Biochemist: The serine of the DSL motif stands out at this site, since it normally carries the phosphopantetheine arm of our target, a bacterial acyl carrier protein.

Here is the target: MNFEDVKKIIVDTLGCDEDKVTENASLTEDLEADSLDLVELHMALEDAIGTKIPDEVIAKLDTVGKVVAYLKENKVA

And the starting antibody Fv: VH: QVQLVQSGAEVKKPGSSVKVSCKASGYTFTDYYMHWVRQAPGQGLEWMGIIEPKRGTAYYNQRFKGRVTITADESTSTAYMELSSLRSEDTAVYYCARQSEEIYGFDYWGQGTLVTVSS VL: DIVMTQTPLSLSVTPGQPASISCRSSQSLRSKDGDNSVHWYLQKPGQSPQLLIYKASNRFSGVPDRFSGSGSGTDFTLKISRVEAEDVGVYYCMQTRRMPLTFGQGTKLEIK

In silico complex, binder last:
Amino acid sequence: MNFEDVKKIIVDTLGCDEDKVTENASLTEDLEADSLDLVELHMALEDAIGTKIPDEVIAKLDTVGKVVAYLKENKVA
Amino acid sequence: QVQLVQSGAEVKKPGSSVKVSCKASGYTFTDYYMHWVRQAPGQGLEWMGIIEPKRGTAYYNQRFKGRVTITADESTSTAYMELSSLRSEDTAVYYCARQSEEIYGFDYWGQGTLVTVSS
Amino acid sequence: DIVMTQTPLSLSVTPGQPASISCRSSQSLRSKDGDNSVHWYLQKPGQSPQLLIYKASNRFSGVPDRFSGSGSGTDFTLKISRVEAEDVGVYYCMQTRRMPLTFGQGTKLEIK
């Protein structure tokens, strides 16, 4: 998955401004997602890659760029 | 009509475990998150964790570190909370509560399950 | 953890008089779309909690309009314009901005 694919998932799930979704953007600080928004995003990312993402892993993916990097390495199909 | 019905009261010895059930009806069980909250006698509310029932993904309050396990059985529309290594301070009423995605508040609560831990 | 501090811890109110309950958070609860990640519950004697207000100021379905919520950032208020006998119980604020989710200590409302 590339950056634009992940950006679309984030915008669709969080309803945030597309212009704010940059590689270094913090999900909680820059995109202002609350804890329940992040649970929803976790589920949407699992659907996109076809496999589970452990909660201890997702907790470390606190920027858009980290999410993109993880999904690039872990996409099943 | 949405309903959350919990299992009955339990009396436990220190060091044992308890598993409380919460049966959901009146809605599609896998469409809503389920939370667990406890209340010690005469005290306030304490959040224990959340589960997404379709995938079984759970998040926990680290205060319970390794003692709490939250699960869900889609086929029976039932959520479970298991608390191990019980202590006297675990004596509380345990609630399940449904979360609406639009509101984020807990819109429906179970009736509560009293767990008493005594030696 | 975000600490939620309620004041007062106890209220005694004559029926028909207003009541006001404060909830202060140790960190900002502001989130996306200008929302604040704080919710209010009433626990009547012998009952489970029930949702009153979500996202600081929105009344939940079926909640009487004498209940209102306000505030932003770290300071939030629940108001009852005219207290009725059925409003007796303990009021809790809860934040969802960060895990773990945390509640205030509760405010017990009694009728005088």

Structural biologist: Every structure and binding outcome here is a computed prediction, with no assay behind it. HC and LC mark the antibody's heavy and light chains, each numbered sequentially. The baseline is the best design so far.

Biochemist: LC T96 hydrogen-bonds through its backbone to target S35 and rests against L36. Would ordering LC T96->K give me a better binder?

Structural biologist: No, a far worse one is predicted. No reliable complex emerges, so I can only infer that lysine is too long for that spot.

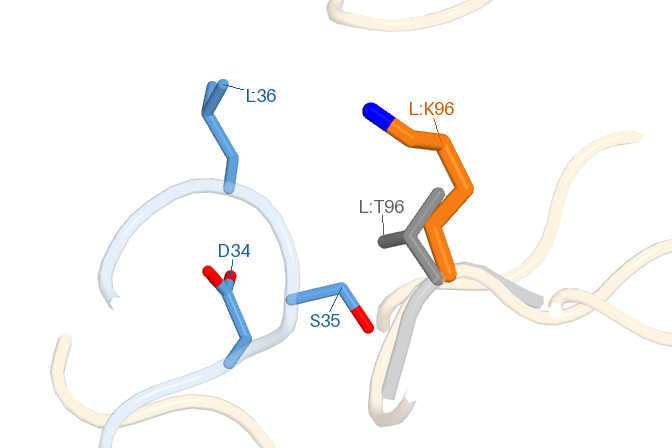
LC T96->K near target D34, S35 and L36, with the old side chain gray, the new one orange and target residues blue. Here and below, any dashes link polar atoms that lie close in one sampled model; the discussion ignores those that don't recur across predictions.

Biochemist: Take LC T96->I at that same spot, plus HC Q99->M, where glutamine touches target L36. Does that retain, exceed or fall short of baseline binding?

Structural biologist: It falls short in the prediction. Again there is no trustworthy arrangement to inspect, and neither substitution can be blamed alone.

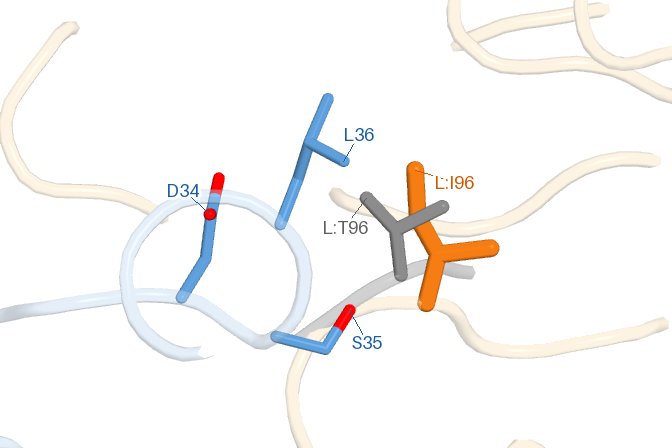
LC T96->I beside target D34, S35 and L36.

Biochemist: LC S31 only grazes target E32 and D34. Is LC S31->K expected to increase affinity?

Structural biologist: No, it probably lowers predicted affinity. Lysine brushes those acids and target D37 without forming a salt bridge. Neighboring LC K32 loses contact with target L14 and alters its backbone bonding to E32, so the substitution may unsettle this loop.

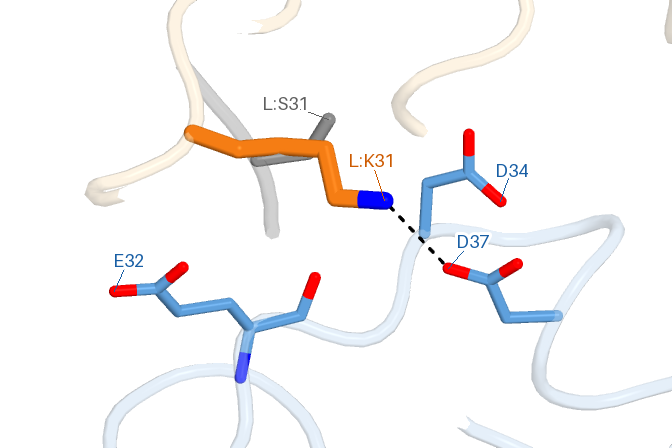
LC S31->K near target E32, D34 and D37.

Biochemist: HC E101 lies against the like-charged target E40, while LC K32 touches target L14 and E32 and salt-bridges D37. Would HC E101->Y with LC K32->R give me a better binder?

Structural biologist: No, an equivalent one, as modelled. Tyrosine removes the charge conflict but hardly reaches target E40. Arginine keeps lysine's contacts and adds a hydrogen bond to the target's L14 backbone. The effects may be small or may cancel.

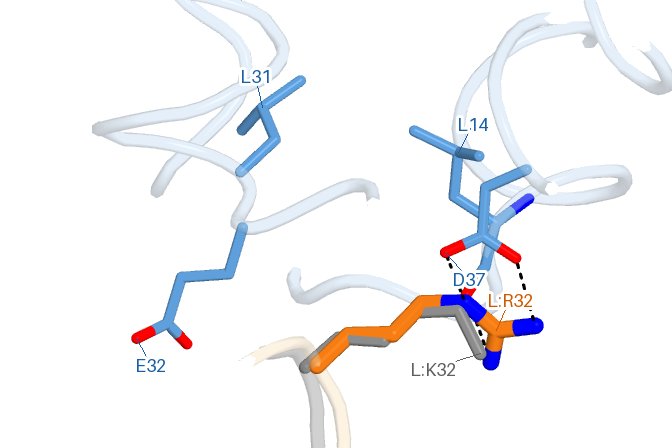
LC K32->R among target L14, L31, E32 and D37.

Biochemist: HC Y33 sits against target V39. How does HC Y33->W compare with the baseline when LC K32->N also replaces that salt-bridging lysine?

Structural biologist: Its computed binding falls far short, and the antibody finds no dependable placement. Tryptophan could crowd the target helix, and asparagine cannot form a salt bridge, but this round does not separate them.

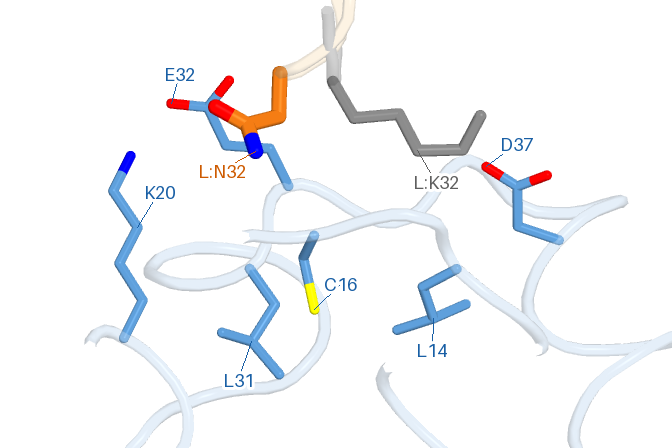
LC K32->N with target residues including L14, E32 and D37.

Biochemist: Should affinity rise if LC K32->R comes with LC S31->D, replacing the serine that skims target E32 and D34?

Structural biologist: No, a decrease is expected. Arginine keeps the bridge to target D37, but aspartate puts negative charge beside target D34, and HC Y104 loses its hold on target D37. Since arginine is tolerated in the earlier pairing, I suspect the aspartate.

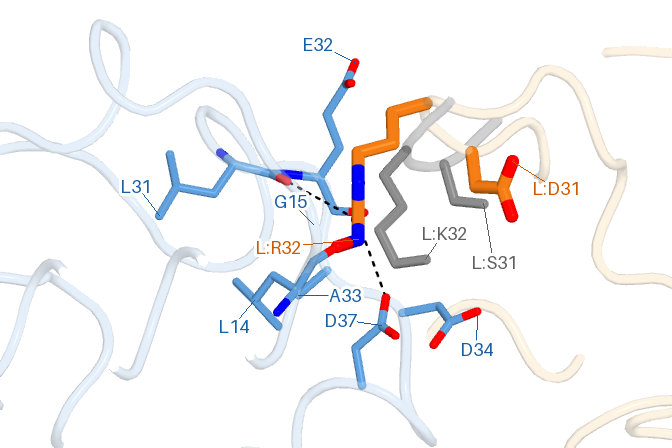
LC S31->D and LC K32->R near target L14, E32, D34 and D37.

Biochemist: LC S37 hydrogen-bonds to target D34. Would I get a better binder by ordering LC S37->L?

Structural biologist: Yes, a far better one is predicted, and it becomes the baseline. Leucine packs against target D34, while HC Y33, T57 and Y59 gain contacts with target L36, H42 and I58, respectively. The HC R55 bridge to target E46 and the HC Y104 bond to target D37 disappear. Fuller packing may reseat the antibody and outweigh those polar losses.

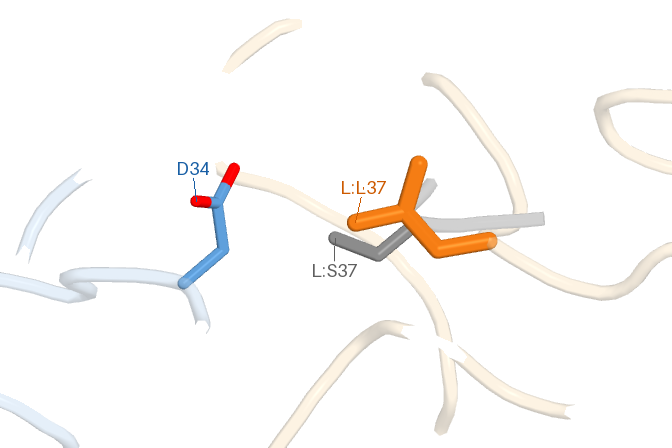
LC S37->L beside target D34.

Biochemist: HC I103 has no consistent target contact. Does HC I103->R match, exceed or fall short of the new baseline?

Structural biologist: It is predicted to fall short. Arginine bridges target D34 and D37 and touches L36, while HC Q99 loses its contact with that leucine. These mostly attractive contacts do not explain the decline.

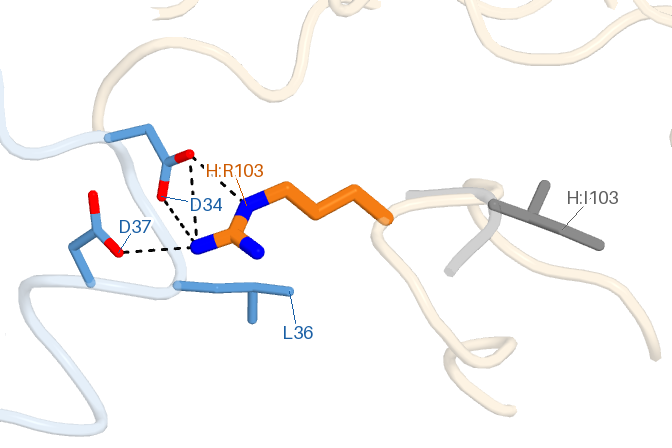
HC I103->R near target D34, L36 and D37.

Biochemist: HC E52 and R55 both lean on target M43, and the arginine also bridges target D47 and makes a backbone hydrogen bond to target K52. Is HC E52->M with HC R55->I expected to raise affinity?

Structural biologist: No, a drop is expected. Both still touch target M43, but the salt bridge goes, as do the HC Y33 contact with target V39 and the HC Y59 bond to target H42. Making both positions hydrophobic apparently buys nothing to offset that.

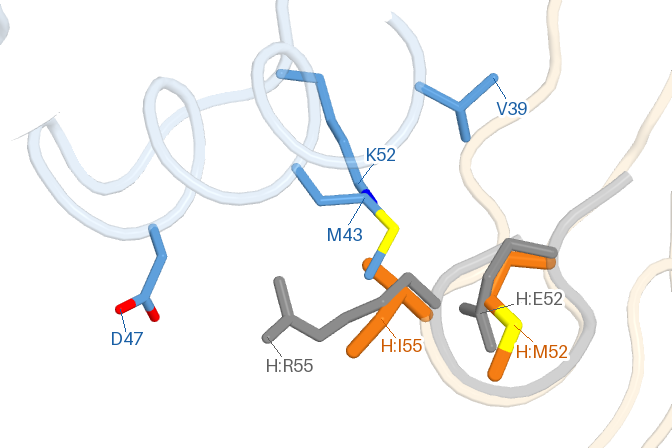
HC E52->M and HC R55->I near target V39, M43, D47 and K52.

Biochemist: HC A58 just brushes target D55, and LC R97 hydrogen-bonds to the target backbone at A33 and S35. Would HC A58->T plus LC R97->K be a better binder to order?

Structural biologist: Yes, it is predicted to be better, and both carry forward. Lysine keeps only the backbone bond to target S35, and threonine lightly touches target H42 and D55. HC I50 now meets target V39, and LC R98 meets target T28. That added packing may explain the gain, though neither substitution earns sole credit.

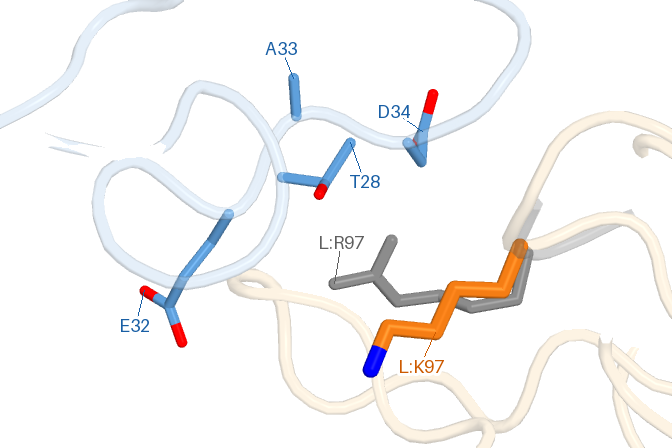
LC R97->K near target T28, E32, A33 and D34.

Biochemist: HC Q99 still rests on target L36. Where does HC Q99->S stand against this baseline?

Structural biologist: It retains the predicted binding, so the baseline stays. Serine makes no lasting contact, suggesting that glutamine's contribution is small.

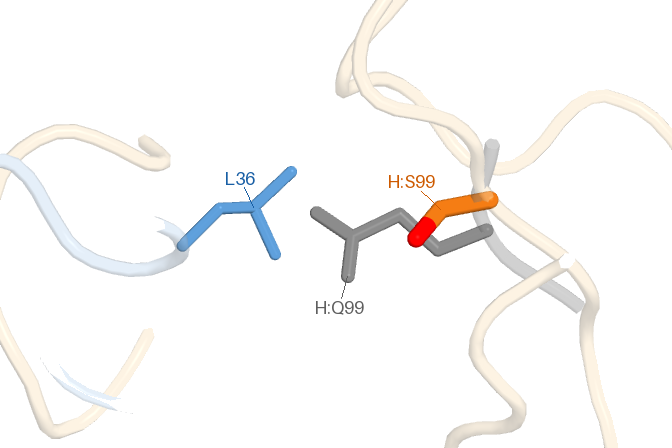
HC Q99->S beside target L36.

Biochemist: HC Y59 lies against target L38, V39, H42 and I58 and hydrogen-bonds to the L38 backbone, while LC K97 pairs backbones with target S35. Should HC Y59->F with LC K97->T increase affinity?

Structural biologist: No, essentially no change is expected, and neither is kept. Phenylalanine loses the hydrogen bond and makes only glancing contacts. Threonine preserves the bond to target S35, presumably because that needs no particular side chain.

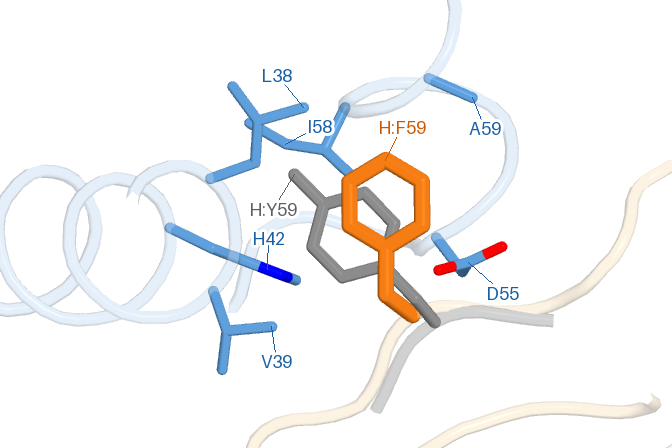
HC Y59->F among target L38, V39, H42, D55, I58 and A59.

Biochemist: HC T58 grazes target H42 and D55, and LC R98 touches target T28 and bridges E29. Would ordering HC T58->Q with LC R98->K improve my binder?

Structural biologist: No, the prediction is a worse binder. Lysine keeps the bridge but leaves target T28, and glutamine only skims target D55. Packing of HC I50 on target V39 and HC Y60 on target D55 also disappears, which may be the cost.

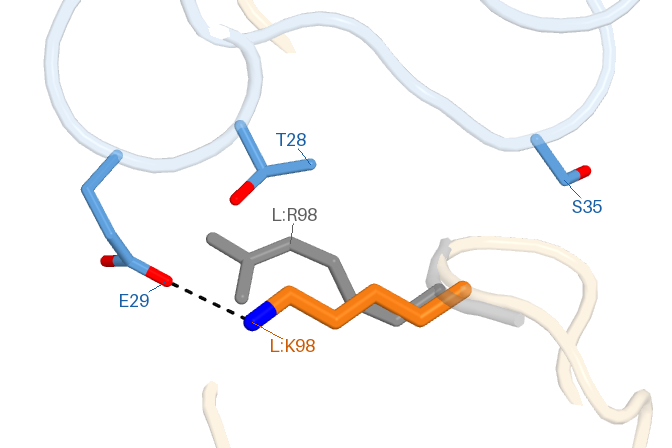
LC R98->K near target T28, E29 and S35.

Biochemist: In this baseline, HC R55 touches target M43, bridges E46 and D47, and bonds to K52. Does HC R55->G retain, exceed or fall short of its binding?

Structural biologist: It retains it, as computed, and the baseline stands. Of those contacts, only the backbone bond to target K52 survives. The salt bridges seem to add little, perhaps because water competes for the charges.

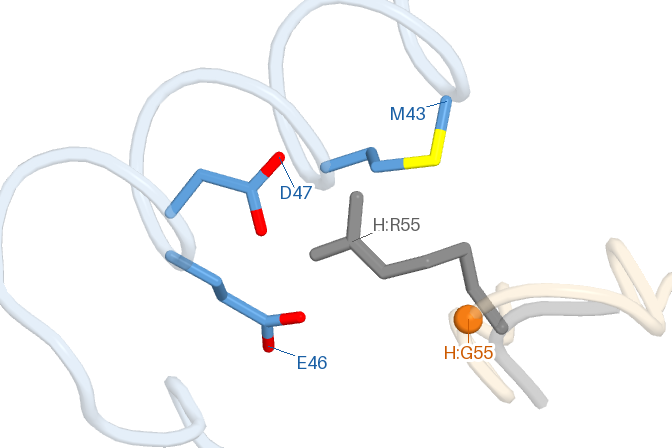
HC R55->G near target M43, E46 and D47.

Biochemist: HC Y104 hydrogen-bonds to target D34 and presses against D34 and L36, while LC T96 holds target S35 through its backbone. Is HC Y104->W with LC T96->L expected to increase affinity?

Structural biologist: No, a large decrease is expected. Leucine keeps the backbone bond, but tryptophan touches only target L36, which HC Q99 no longer reaches. Losing the grip on target D34, crowding at LC position 96, or both could be responsible.

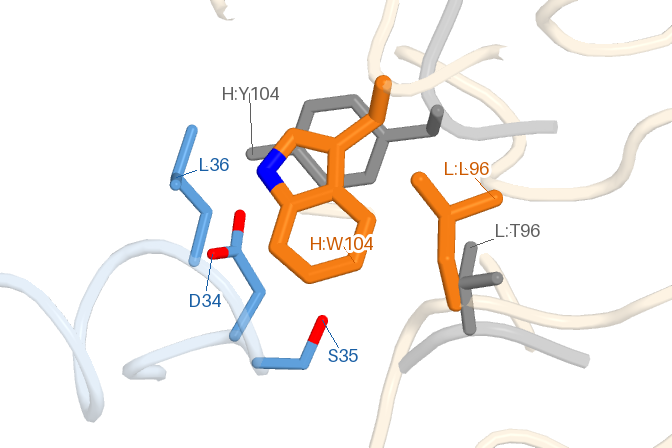
HC Y104->W and LC T96->L around target D34, S35 and L36.

Biochemist: Consider HC R55->K, at the arginine bridging target E46 and D47, with LC R98->Y, at the one contacting target T28 and E29. Would that give me a better binder?

Structural biologist: Yes, a better one is predicted, and both join the baseline. Lysine keeps the contact with target M43 and the bridge to D47, while tyrosine gives up its predecessor's partners and merely brushes target S35. With contacts mostly lost, the gain has no clear structural explanation.

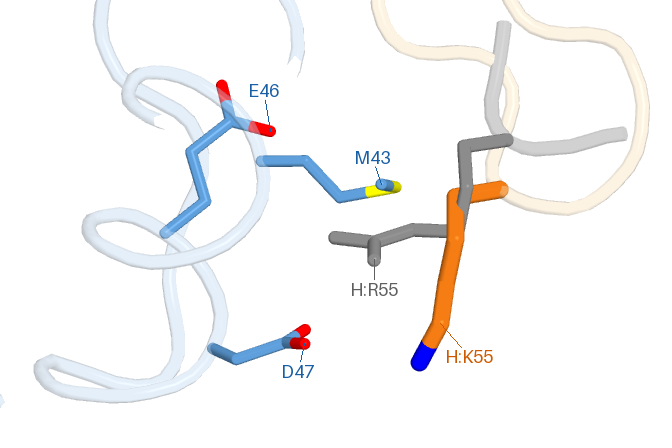
HC R55->K near target M43, E46 and D47.

Biochemist: Which design ranks best overall?

Structural biologist: The one carrying HC R55->K, HC A58->T, LC S37->L, LC R97->K and LC R98->Y. It is predicted to bind far better than the start, with a confidently modelled interface.

Its sequence is: VH: QVQLVQSGAEVKKPGSSVKVSCKASGYTFTDYYMHWVRQAPGQGLEWMGIIEPKKGTTYYNQRFKGRVTITADESTSTAYMELSSLRSEDTAVYYCARQSEEIYGFDYWGQGTLVTVSS VL: DIVMTQTPLSLSVTPGQPASISCRSSQSLRSKDGDNLVHWYLQKPGQSPQLLIYKASNRFSGVPDRFSGSGSGTDFTLKISRVEAEDVGVYYCMQTKYMPLTFGQGTKLEIK

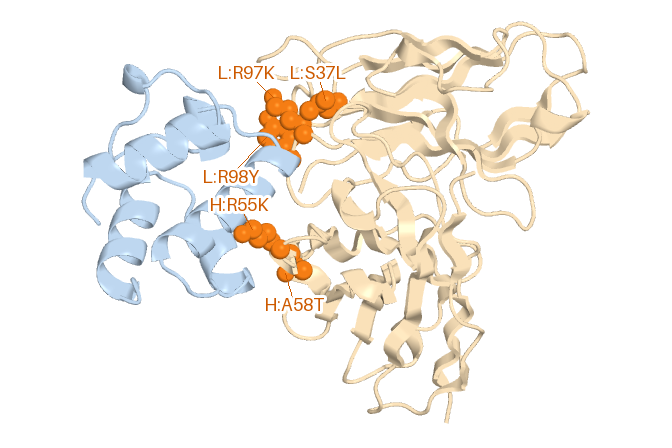
The whole final complex, with the target pale blue, the binder pale orange and side chains that differ from the start as orange spheres.

Biochemist: So what does this target want from a binder?

Structural biologist: The predictions favor a close fit around target D34, S35 and L36. Leucine at LC 37 has the clearest support. Alongside it, they favor keeping HC Y104, which both packs and hydrogen-bonds, and the compact LC T96, whose backbone joins that of LC K97 in holding target S35.

Along the adjoining target helix, from L36 to M43, aromatic HC Y33, hydrophobic HC I50 and small HC T57 supply packing. Threonine at HC 58, lysine at HC 55 and LC 97, and tyrosine at LC 98 are favored, though only on evidence from paired substitutions. The side chains at HC 55 and HC 99 can shrink with little predicted cost.

The predictions disfavor larger residues at LC 96, probably either charge at LC 31, and the pairings that put tryptophan at HC 33 or HC 104. Acidic as this target is, they also argue against adding positive charge just to make salt bridges, as at HC 103.